The target was a Factor of DNA methylation 1-5/IDN2 domain-containing protein from Brassiceae, possibly a single domain of it.

Target sequence: MEGKIFNGGAVGILEELIESAEEEVLLASCRLIKLYPELEHCVGVQTIMGCLPFEKFVEACKDPQDETNEMRAKTLHKFWNRQTASSSTGFPHDVQQLLIVKSNYGDHLYETILKGFREARVALKIGYYVKPWNSEASREASLQEIVDKVRTIAHRRKRNVIRRDD

Starting minibinder, 65 residues: MSEETRAFVRAVKFIEENNMPEDEKAALFDAAHDALAYDAQGDEEGARRAREEVDRIIEEYERRQ

Folding the sequences together gives this model.
């Protein structure tokens, strides 16, 4: 599982890549959508796990001194998106390339790509490609938002059962 | 990962693996919600009590099985 890592930067990236806590939360959230399909209507869903947002690449490639910024962003996005969105393993082909991204384009793009690999791994485990989304805020739904909506659904189901069994 | 988040993850896994009555599932999600809400407020005692309620609900169900 773990690759051989011979320098401190690569070891750090591998540790961040395989860190399981964030993956467990994402997995739990996806399971809730499967258990409570009504959640899709209450929270919304983003249907493409592992797909990388192109605008993050545009932001990372902005350089007023470089007229090829958009072409660079497209090339970089295509390179990483193929690895995350169509992944058969959920891992990058070469961890050293993530070091290059972090060094040349900053932590924000680097973390975006790491997140894409976590999503790819969850998708491989459960076969379900949606994540809870807050459309009003244009972001992933927070855990508290998800739990609040599930609680509401569970209470509605409780009331329906009591009514029928009375 | 916070203890409150861990409690939520545990609750989801438990519900997926078991067939809890609807009233018990609702109580479990109430406790999970309270743990997250108290943690967000900085109320450590409230968060702890809510996490313990998650545990209590799960353990009581397990004793009946």
């Amino acid at each position: 599982m773990e690759g051989k890592i011979f320098n401190g930067g690569a070891v750090g990236i591998l540790e961040e890549l395989i860190e399981s806590a964030e993956e467990e939360v994402l997995l739990a959230s996806c399971r809730l959508i499967k258990l409570y399909p009504e959640l899709e209507h209450c929270v919304g869903v983003q249907t493409i796990m592992g797909c990388l947002p192109f605008e993050k690449f545009v932001e990372a490639c902005k350089d007023p001194q470089d007229e090829t910024n958009e072409m660079r962003a497209k090339t970089l996005h295509k390179f990483w998106n193929r690895q995350t969105a169509s992944s058969s393993t959920g891992f990058p082909h070469d961890v050293q390339q993530l070091l290059i991204v972090k060094s040349n384009y900053g932590d924000h793009l680097y973390e975006t790509i790491l997140k894409g690999f976590r999503e790819a791994r969850v998708a491989l485990k459960i076969g379900y490609y949606v994540k809870p989304w807050n459309s009003e805020a244009s972001r992933e739904a927070s855990l508290q938002e998800i739990v609040d909506k599930v609680r509401t659904i569970a209470h509605r189901r409780k009331r329906n059962v009591i009514r029928r069994d009375d | 990962m916070s203890e409150e988040t861990r409690a939520f993850v545990r609750a989801v896994k438990f519900i997926e693996e078991n067939n809890m009555p609807e009233d018990e599932k609702a109580a479990l999600f109430d406790a999970a919600h309270d743990a997250l809400a108290y943690d967000a407020q900085g109320d450590e005692e409230g968060a702890r009590r809510a996490r313990e309620e998650v545990d209590r609900i799960i353990e009581e169900y397990e004793r009946r099985q």

The site comprised two helical stretches of the target, Ala21 to Leu35 and Leu143 to Val161, together with the loop residue Tyr36. The binder faced it with its first and second helices. All structures and binding effects described here were computed, not measured in a laboratory.

## Mutant 1: V12I

Predicted binding strength for V12I was far below that of the starting design. Binder Val12, in the first helix, had rested against target Ala28 and Leu32. The mutant could not be placed reliably, perhaps because this spot had no room for an extra methylene group.

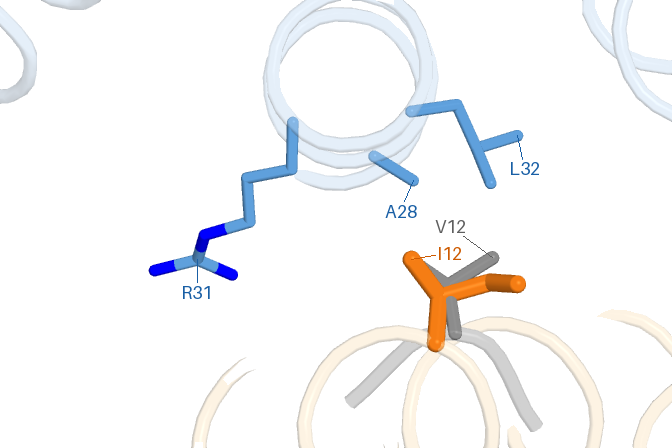
V12I beside target Ala28, Arg31 and Leu32, with the old side chain gray, the new one orange and target residues blue. In every panel, a dashed line is a polar contact in that particular model; only those that persist from model to model count as bonds in the text.

## Mutant 2: E22M and F29L

Together, E22M and F29L made the binder stick much less tightly in the prediction. In the second helix, Glu22 had lain against target Arg157, Lys158 and Val161, and Phe29 against Leu32, Tyr36 and Val150. No dependable pose emerged, and the loss of charge could not be separated from the loss of the ring.

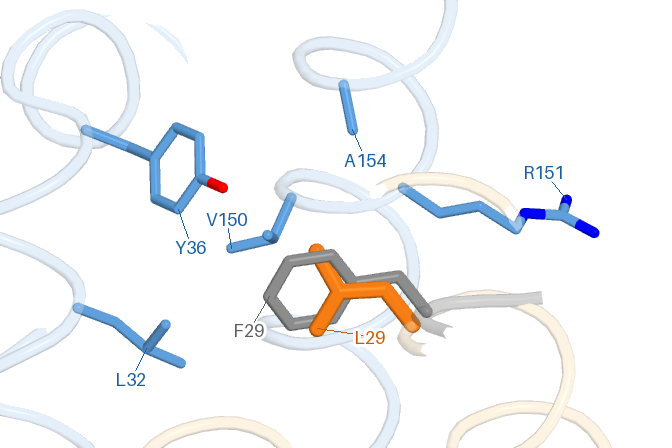
F29L, overlaid on the earlier pose, near target Leu32, Tyr36, Val150, Arg151 and Ala154.

## Mutant 3: D30I

The D30I mutant was predicted to bind far less tightly than the best design so far. Binder Asp30, in the second helix, had formed a salt bridge with target Arg151 and a hydrogen bond with His155. An isoleucine side chain can make neither, which may explain the uncertain placement.

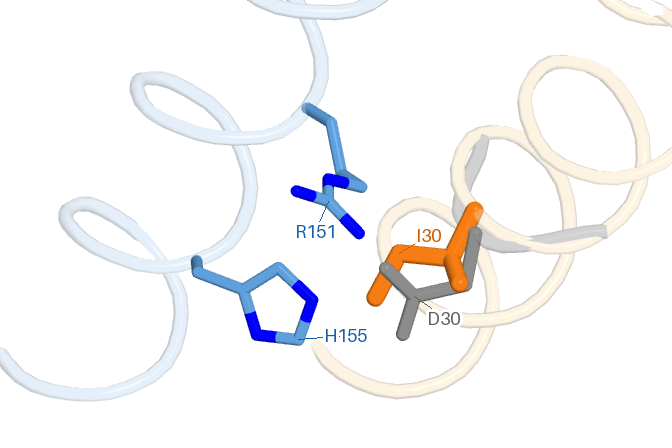
D30I, overlaid on the earlier pose, beside target Arg151 and His155.

## Mutant 4: A26L

In the A26L mutant, the modelled interaction was weakened. Leucine met the same target residues as alanine had (Ala154, His155 and Lys158), but binder Glu22 lost Arg157 and Val161, and binder Asp23 lost Lys158. The bulkier side chain probably pushed this end of the second helix away.

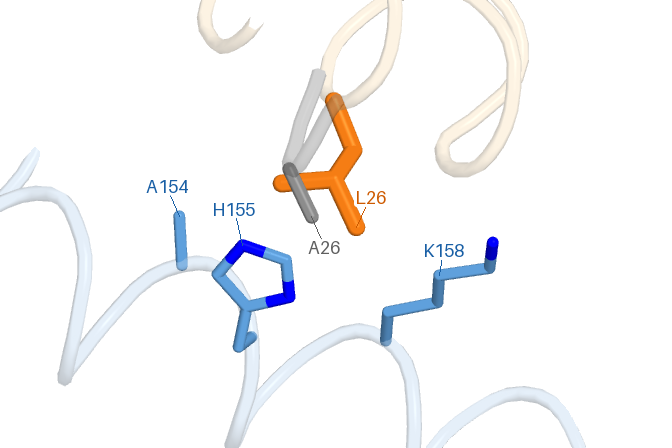
A26L beside target Ala154, His155 and Lys158.

## Mutant 5: E22I

Relative to the best design so far, E22I greatly weakened the predicted association, and no trustworthy pose was obtained. Like the earlier methionine, isoleucine removed a negative charge beside target Arg157 and Lys158, suggesting that this basic patch preferred an acidic partner.

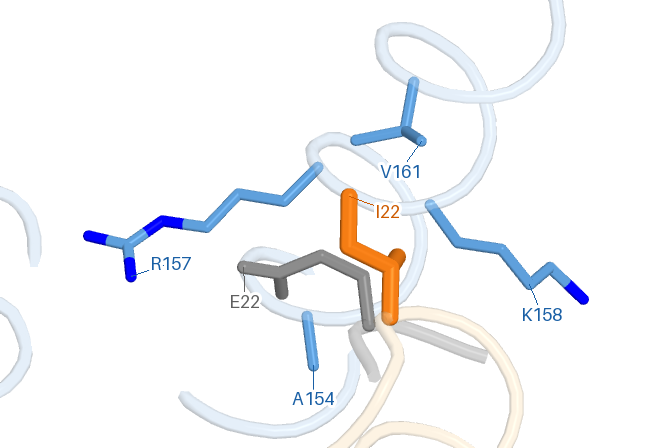
E22I, overlaid on the earlier pose, near target Ala154, Arg157, Lys158 and Val161.

## Mutant 6: E16L

When E16L was introduced, the computed complex was much weaker. Binder Glu16, in the first helix, had formed a salt bridge with target Arg31. Leucine offered no counter-charge, a likely reason that the binding position became uncertain.

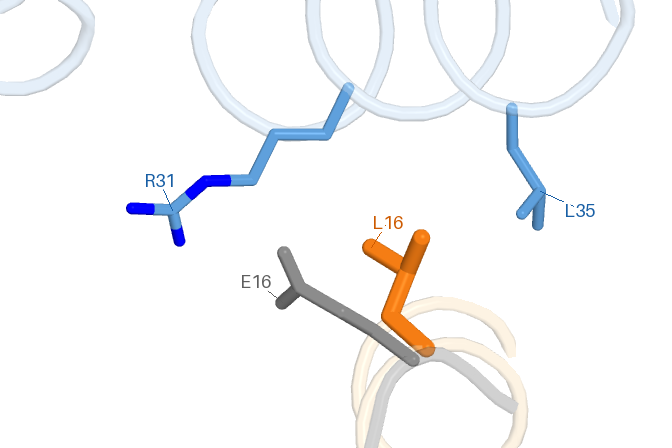
E16L beside target Arg31 and Leu35.

## Mutant 7: A32S

Predicted binding strength for A32S was higher than for the best design so far. Binder Ala32, in the second helix, had no consistent contact, and serine only grazed target Val147. Elsewhere, binder Phe29 reached target Ala154, and binder Leu36 gained a backbone hydrogen bond to Gln144. The benefit may therefore have come indirectly, from a resettling of the helix. A32S was carried forward.

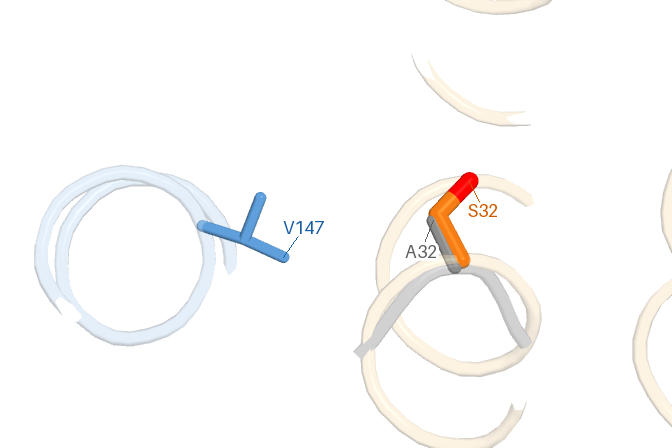
A32S beside target Val147.

## Mutant 8: K25Y and A26M

With K25Y and A26M, the binder was expected to hold the target much less tightly. Tyr25 replaced a lysine lying near the like-charged target Arg157 and hydrogen-bonded to target Tyr36, while Met26 still touched Ala154 and His155. However, binder Phe29 lost Tyr36, Asp23 lost Lys158 and Thr5 lost Leu143, with new contacts to target Glu24 and Val147 evidently not compensating. Crowding at position 26 was plausible, although neither edit was tested alone.

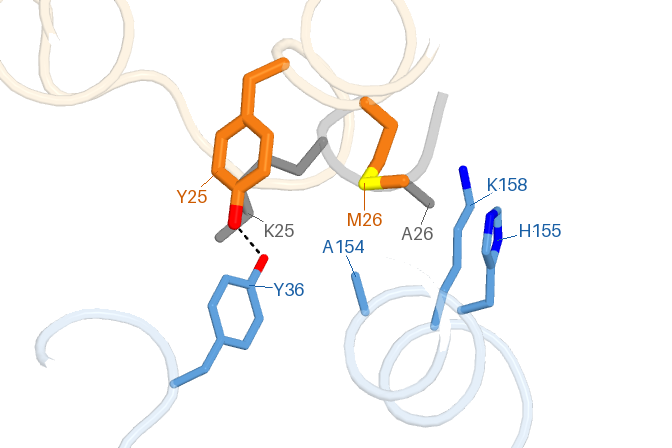
A26M and K25Y near target Tyr36, Ala154, His155 and Lys158.

## Mutant 9: A26K

The A26K mutant bound far less tightly in the prediction and had no reliable pose. Where alanine had fitted against target Ala154 and His155, lysine probably added both excess bulk and a positive charge near Arg151 and Lys158.

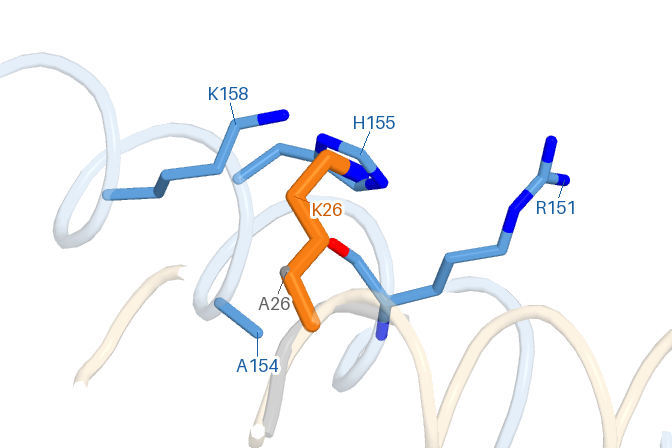
A26K, overlaid on the earlier pose, near target Arg151, Ala154, His155 and Lys158.

## Mutant 10: V9R

In the V9R mutant, the predicted interaction was greatly weakened. Binder Val9, in the first helix, had made a nonpolar contact with target Val25. The mutant's placement was uncertain, and a long, charged side chain presumably suited this contact poorly, even with target Glu24 nearby.

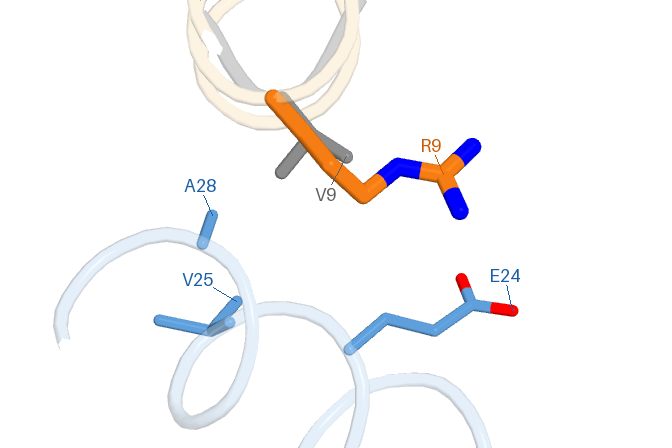
V9R beside target Glu24, Val25 and Ala28.

## Mutant 11: F29L and L36K

Relative to the best design so far, F29L with L36K sharply weakened the computed association. Binder Leu29 kept target Val150 and Arg151 but not Leu32, Tyr36 or Ala154. Farther along the second helix, Lys36 only brushed Gln144, where leucine had covered Leu143, Gln144 and Val147 and made a backbone hydrogen bond. Both edits reduced nonpolar packing, so either could have been responsible.

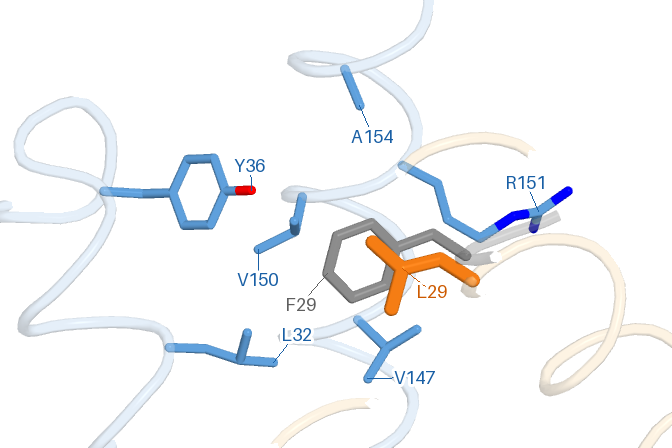
F29L near target Leu32, Tyr36, Val147, Val150, Arg151 and Ala154.

## Mutant 12: E16R and L36Y

When E16R and L36Y were introduced, the predicted complex was far weaker, with no well-defined pose. Binder Arg16 replaced the salt bridge to target Arg31 with a likely repulsion. The larger tyrosine may also have fitted poorly against target Leu143 and Val147, but its share was unknown.

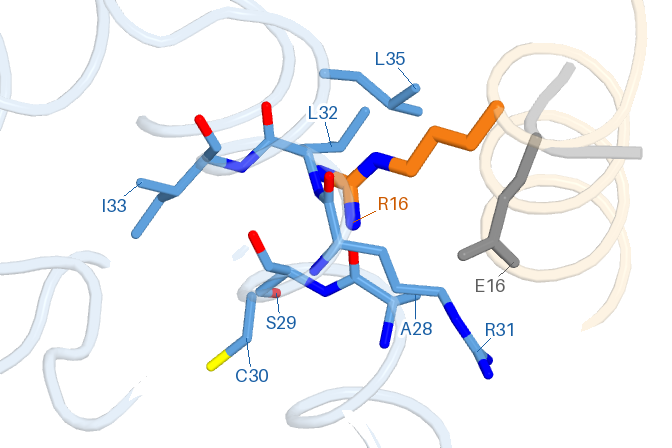
E16R, overlaid on the earlier pose, near target Ala28 to Ile33 and Leu35.

## Mutant 13: A26Q and F29E

Predicted binding strength for A26Q with F29E was far lower than for the best design so far. The binder adopted another pose, in which Gln26 had no consistent partner and Glu29 merely grazed target Ser86. Enlarging residue 26 and putting a charge into the hydrophobic contact of residue 29 could each have disfavored the original site.

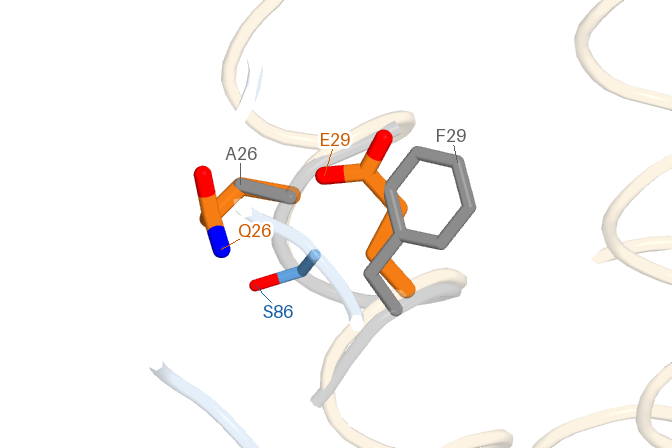
F29E and A26Q near target Ser86, with the old binder overlaid on the new pose.

## Mutant 14: F8Y and H33S

F8Y and H33S together made the binder stick more tightly in the model. In the first helix, Tyr8 kept target Leu32 and Leu143, gave up Val147 and added a hydrogen bond to Ser29. In the second, histidine had touched target Asp148 and Arg151, hydrogen-bonding to the latter. The smaller Ser33 hydrogen-bonded to Gln144, Asp148 and Arg151 and lay against Val147. The backbone bond to Gln144 made by binder Leu36 gave way to one from Ala37.

Both hydroxyls seemed well suited to polar groups bordering the hydrophobic surface, although the gain could not be divided between them. Both edits were carried forward.

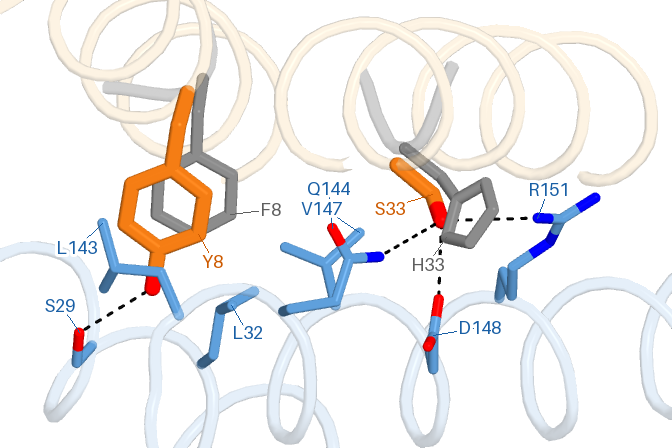
F8Y and H33S near target Ser29, Leu32, Leu143, Gln144, Val147, Asp148 and Arg151.

## Mutant 15: V9L

The V9L mutant was predicted to bind about as tightly as the best design so far. Leucine kept target Val25 and reached Glu24, while binder Ile15 gained Leu35 and Tyr36. These gains were apparently offset as binder Thr5 lost Leu143 and Phe29 lost Leu32 and Tyr36. The edit was not retained.

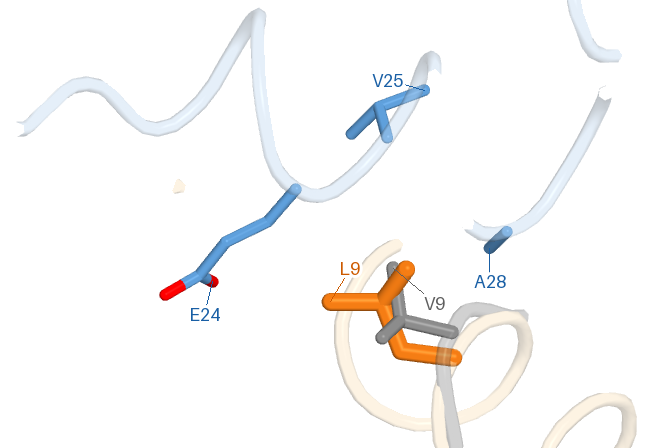
V9L beside target Glu24, Val25 and Ala28.

## Mutant 16: Y8R and F29Y

In the mutant carrying Y8R and F29Y, the modelled interaction was much weaker. The binder changed pose, with Arg8 hydrogen-bonding to the backbone of target Ala85 and Tyr29 meeting Ser86. Both original rings had packed against target Leu32, and added polarity at either position may have spoiled that hydrophobic cluster.

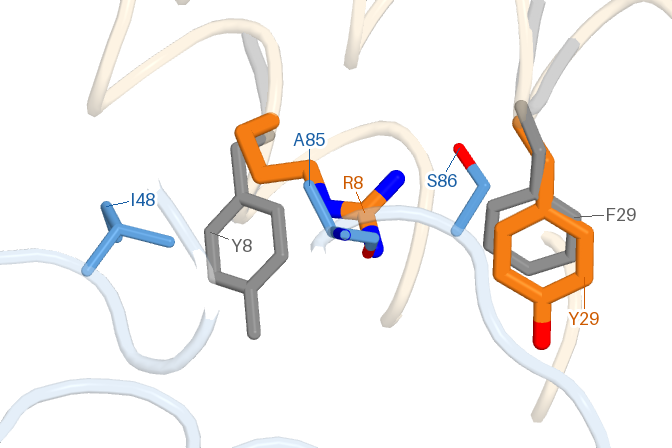
Y8R and F29Y near target Ile48, Ala85 and Ser86, with the old binder overlaid on the new pose.

## Mutant 17: S33Q

Relative to the best design so far, S33Q greatly weakened the predicted association. Glutamine touched target Val147 and Asp148 but made none of the serine's hydrogen bonds, and binder Ala37 lost its bond to Gln144. Polarity alone was apparently insufficient, and the longer side chain probably prevented a close approach.

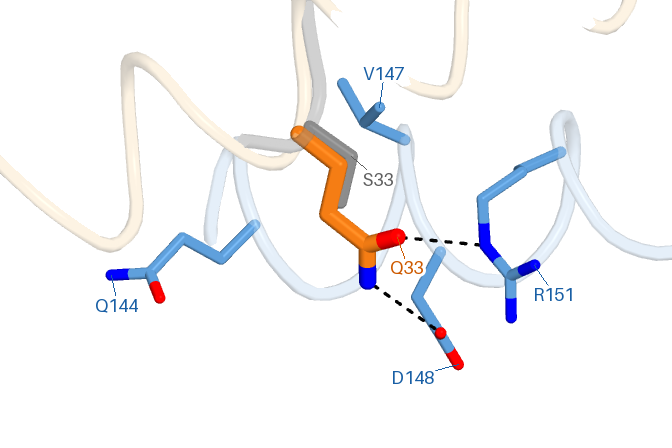
S33Q beside target Gln144, Val147, Asp148 and Arg151.

## Mutant 18: A26I and S33H

When A26I and S33H were introduced, the computed complex was weaker. Binder Ile26 added target Lys158 to its contacts, but binder Glu22 lost Val161 and Asp30 no longer packed against His155. His33 kept a hydrogen bond to Arg151 but lacked those to Gln144 and Asp148. Added bulk at either position could have accounted for the decline.

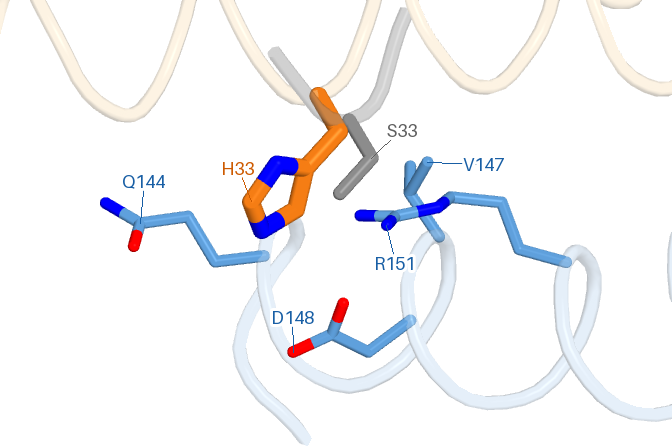
S33H beside target Gln144, Val147, Asp148 and Arg151.

## Final design and requirements of the site

The best design overall was mutant 14, carrying F8Y, A32S and H33S. It was predicted to bind far more tightly than the starting design, with a confidently modelled interface.

Final sequence: MSEETRAYVRAVKFIEENNMPEDEKAALFDASSDALAYDAQGDEEGARRAREEVDRIIEEYERRQ

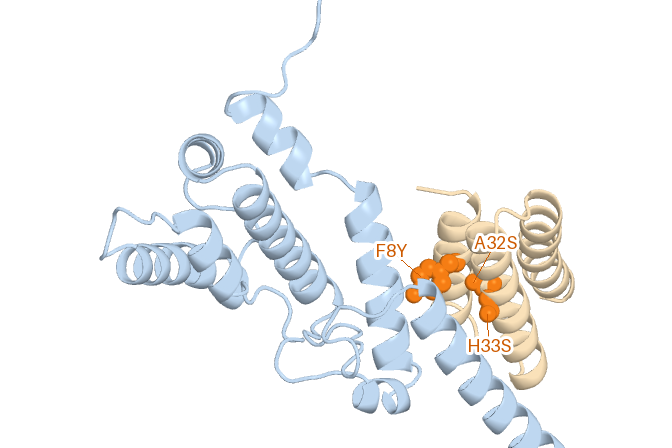
The final complex, with the target pale blue, the binder pale orange and side chains that differ from the start shown as orange spheres.

The predictions favored a hydrophobic center: binder Tyr8, Val12, Phe29 and Leu36 against a target surface built from Ala28, Leu32, Leu143, Val147 and Val150. Position 12 preferred valine to isoleucine, whereas position 9 accepted valine or leucine against target Val25. Around this center, they favored acidic binder residues facing basic target residues: Glu16 at Arg31, Glu22 at Arg157 and Lys158, and Asp30 at Arg151. Along the second helix, they favored small side chains, namely Ala26, Ser32 and Ser33, the last hydrogen-bonding to target Gln144, Asp148 and Arg151.

The predictions argued against enlarging positions 26 or 33, replacing those acids with nonpolar residues, or putting arginine at position 9. Replacing Phe29 or Leu36, or placing a charge at position 8, was also disfavored, although that evidence came only from paired edits.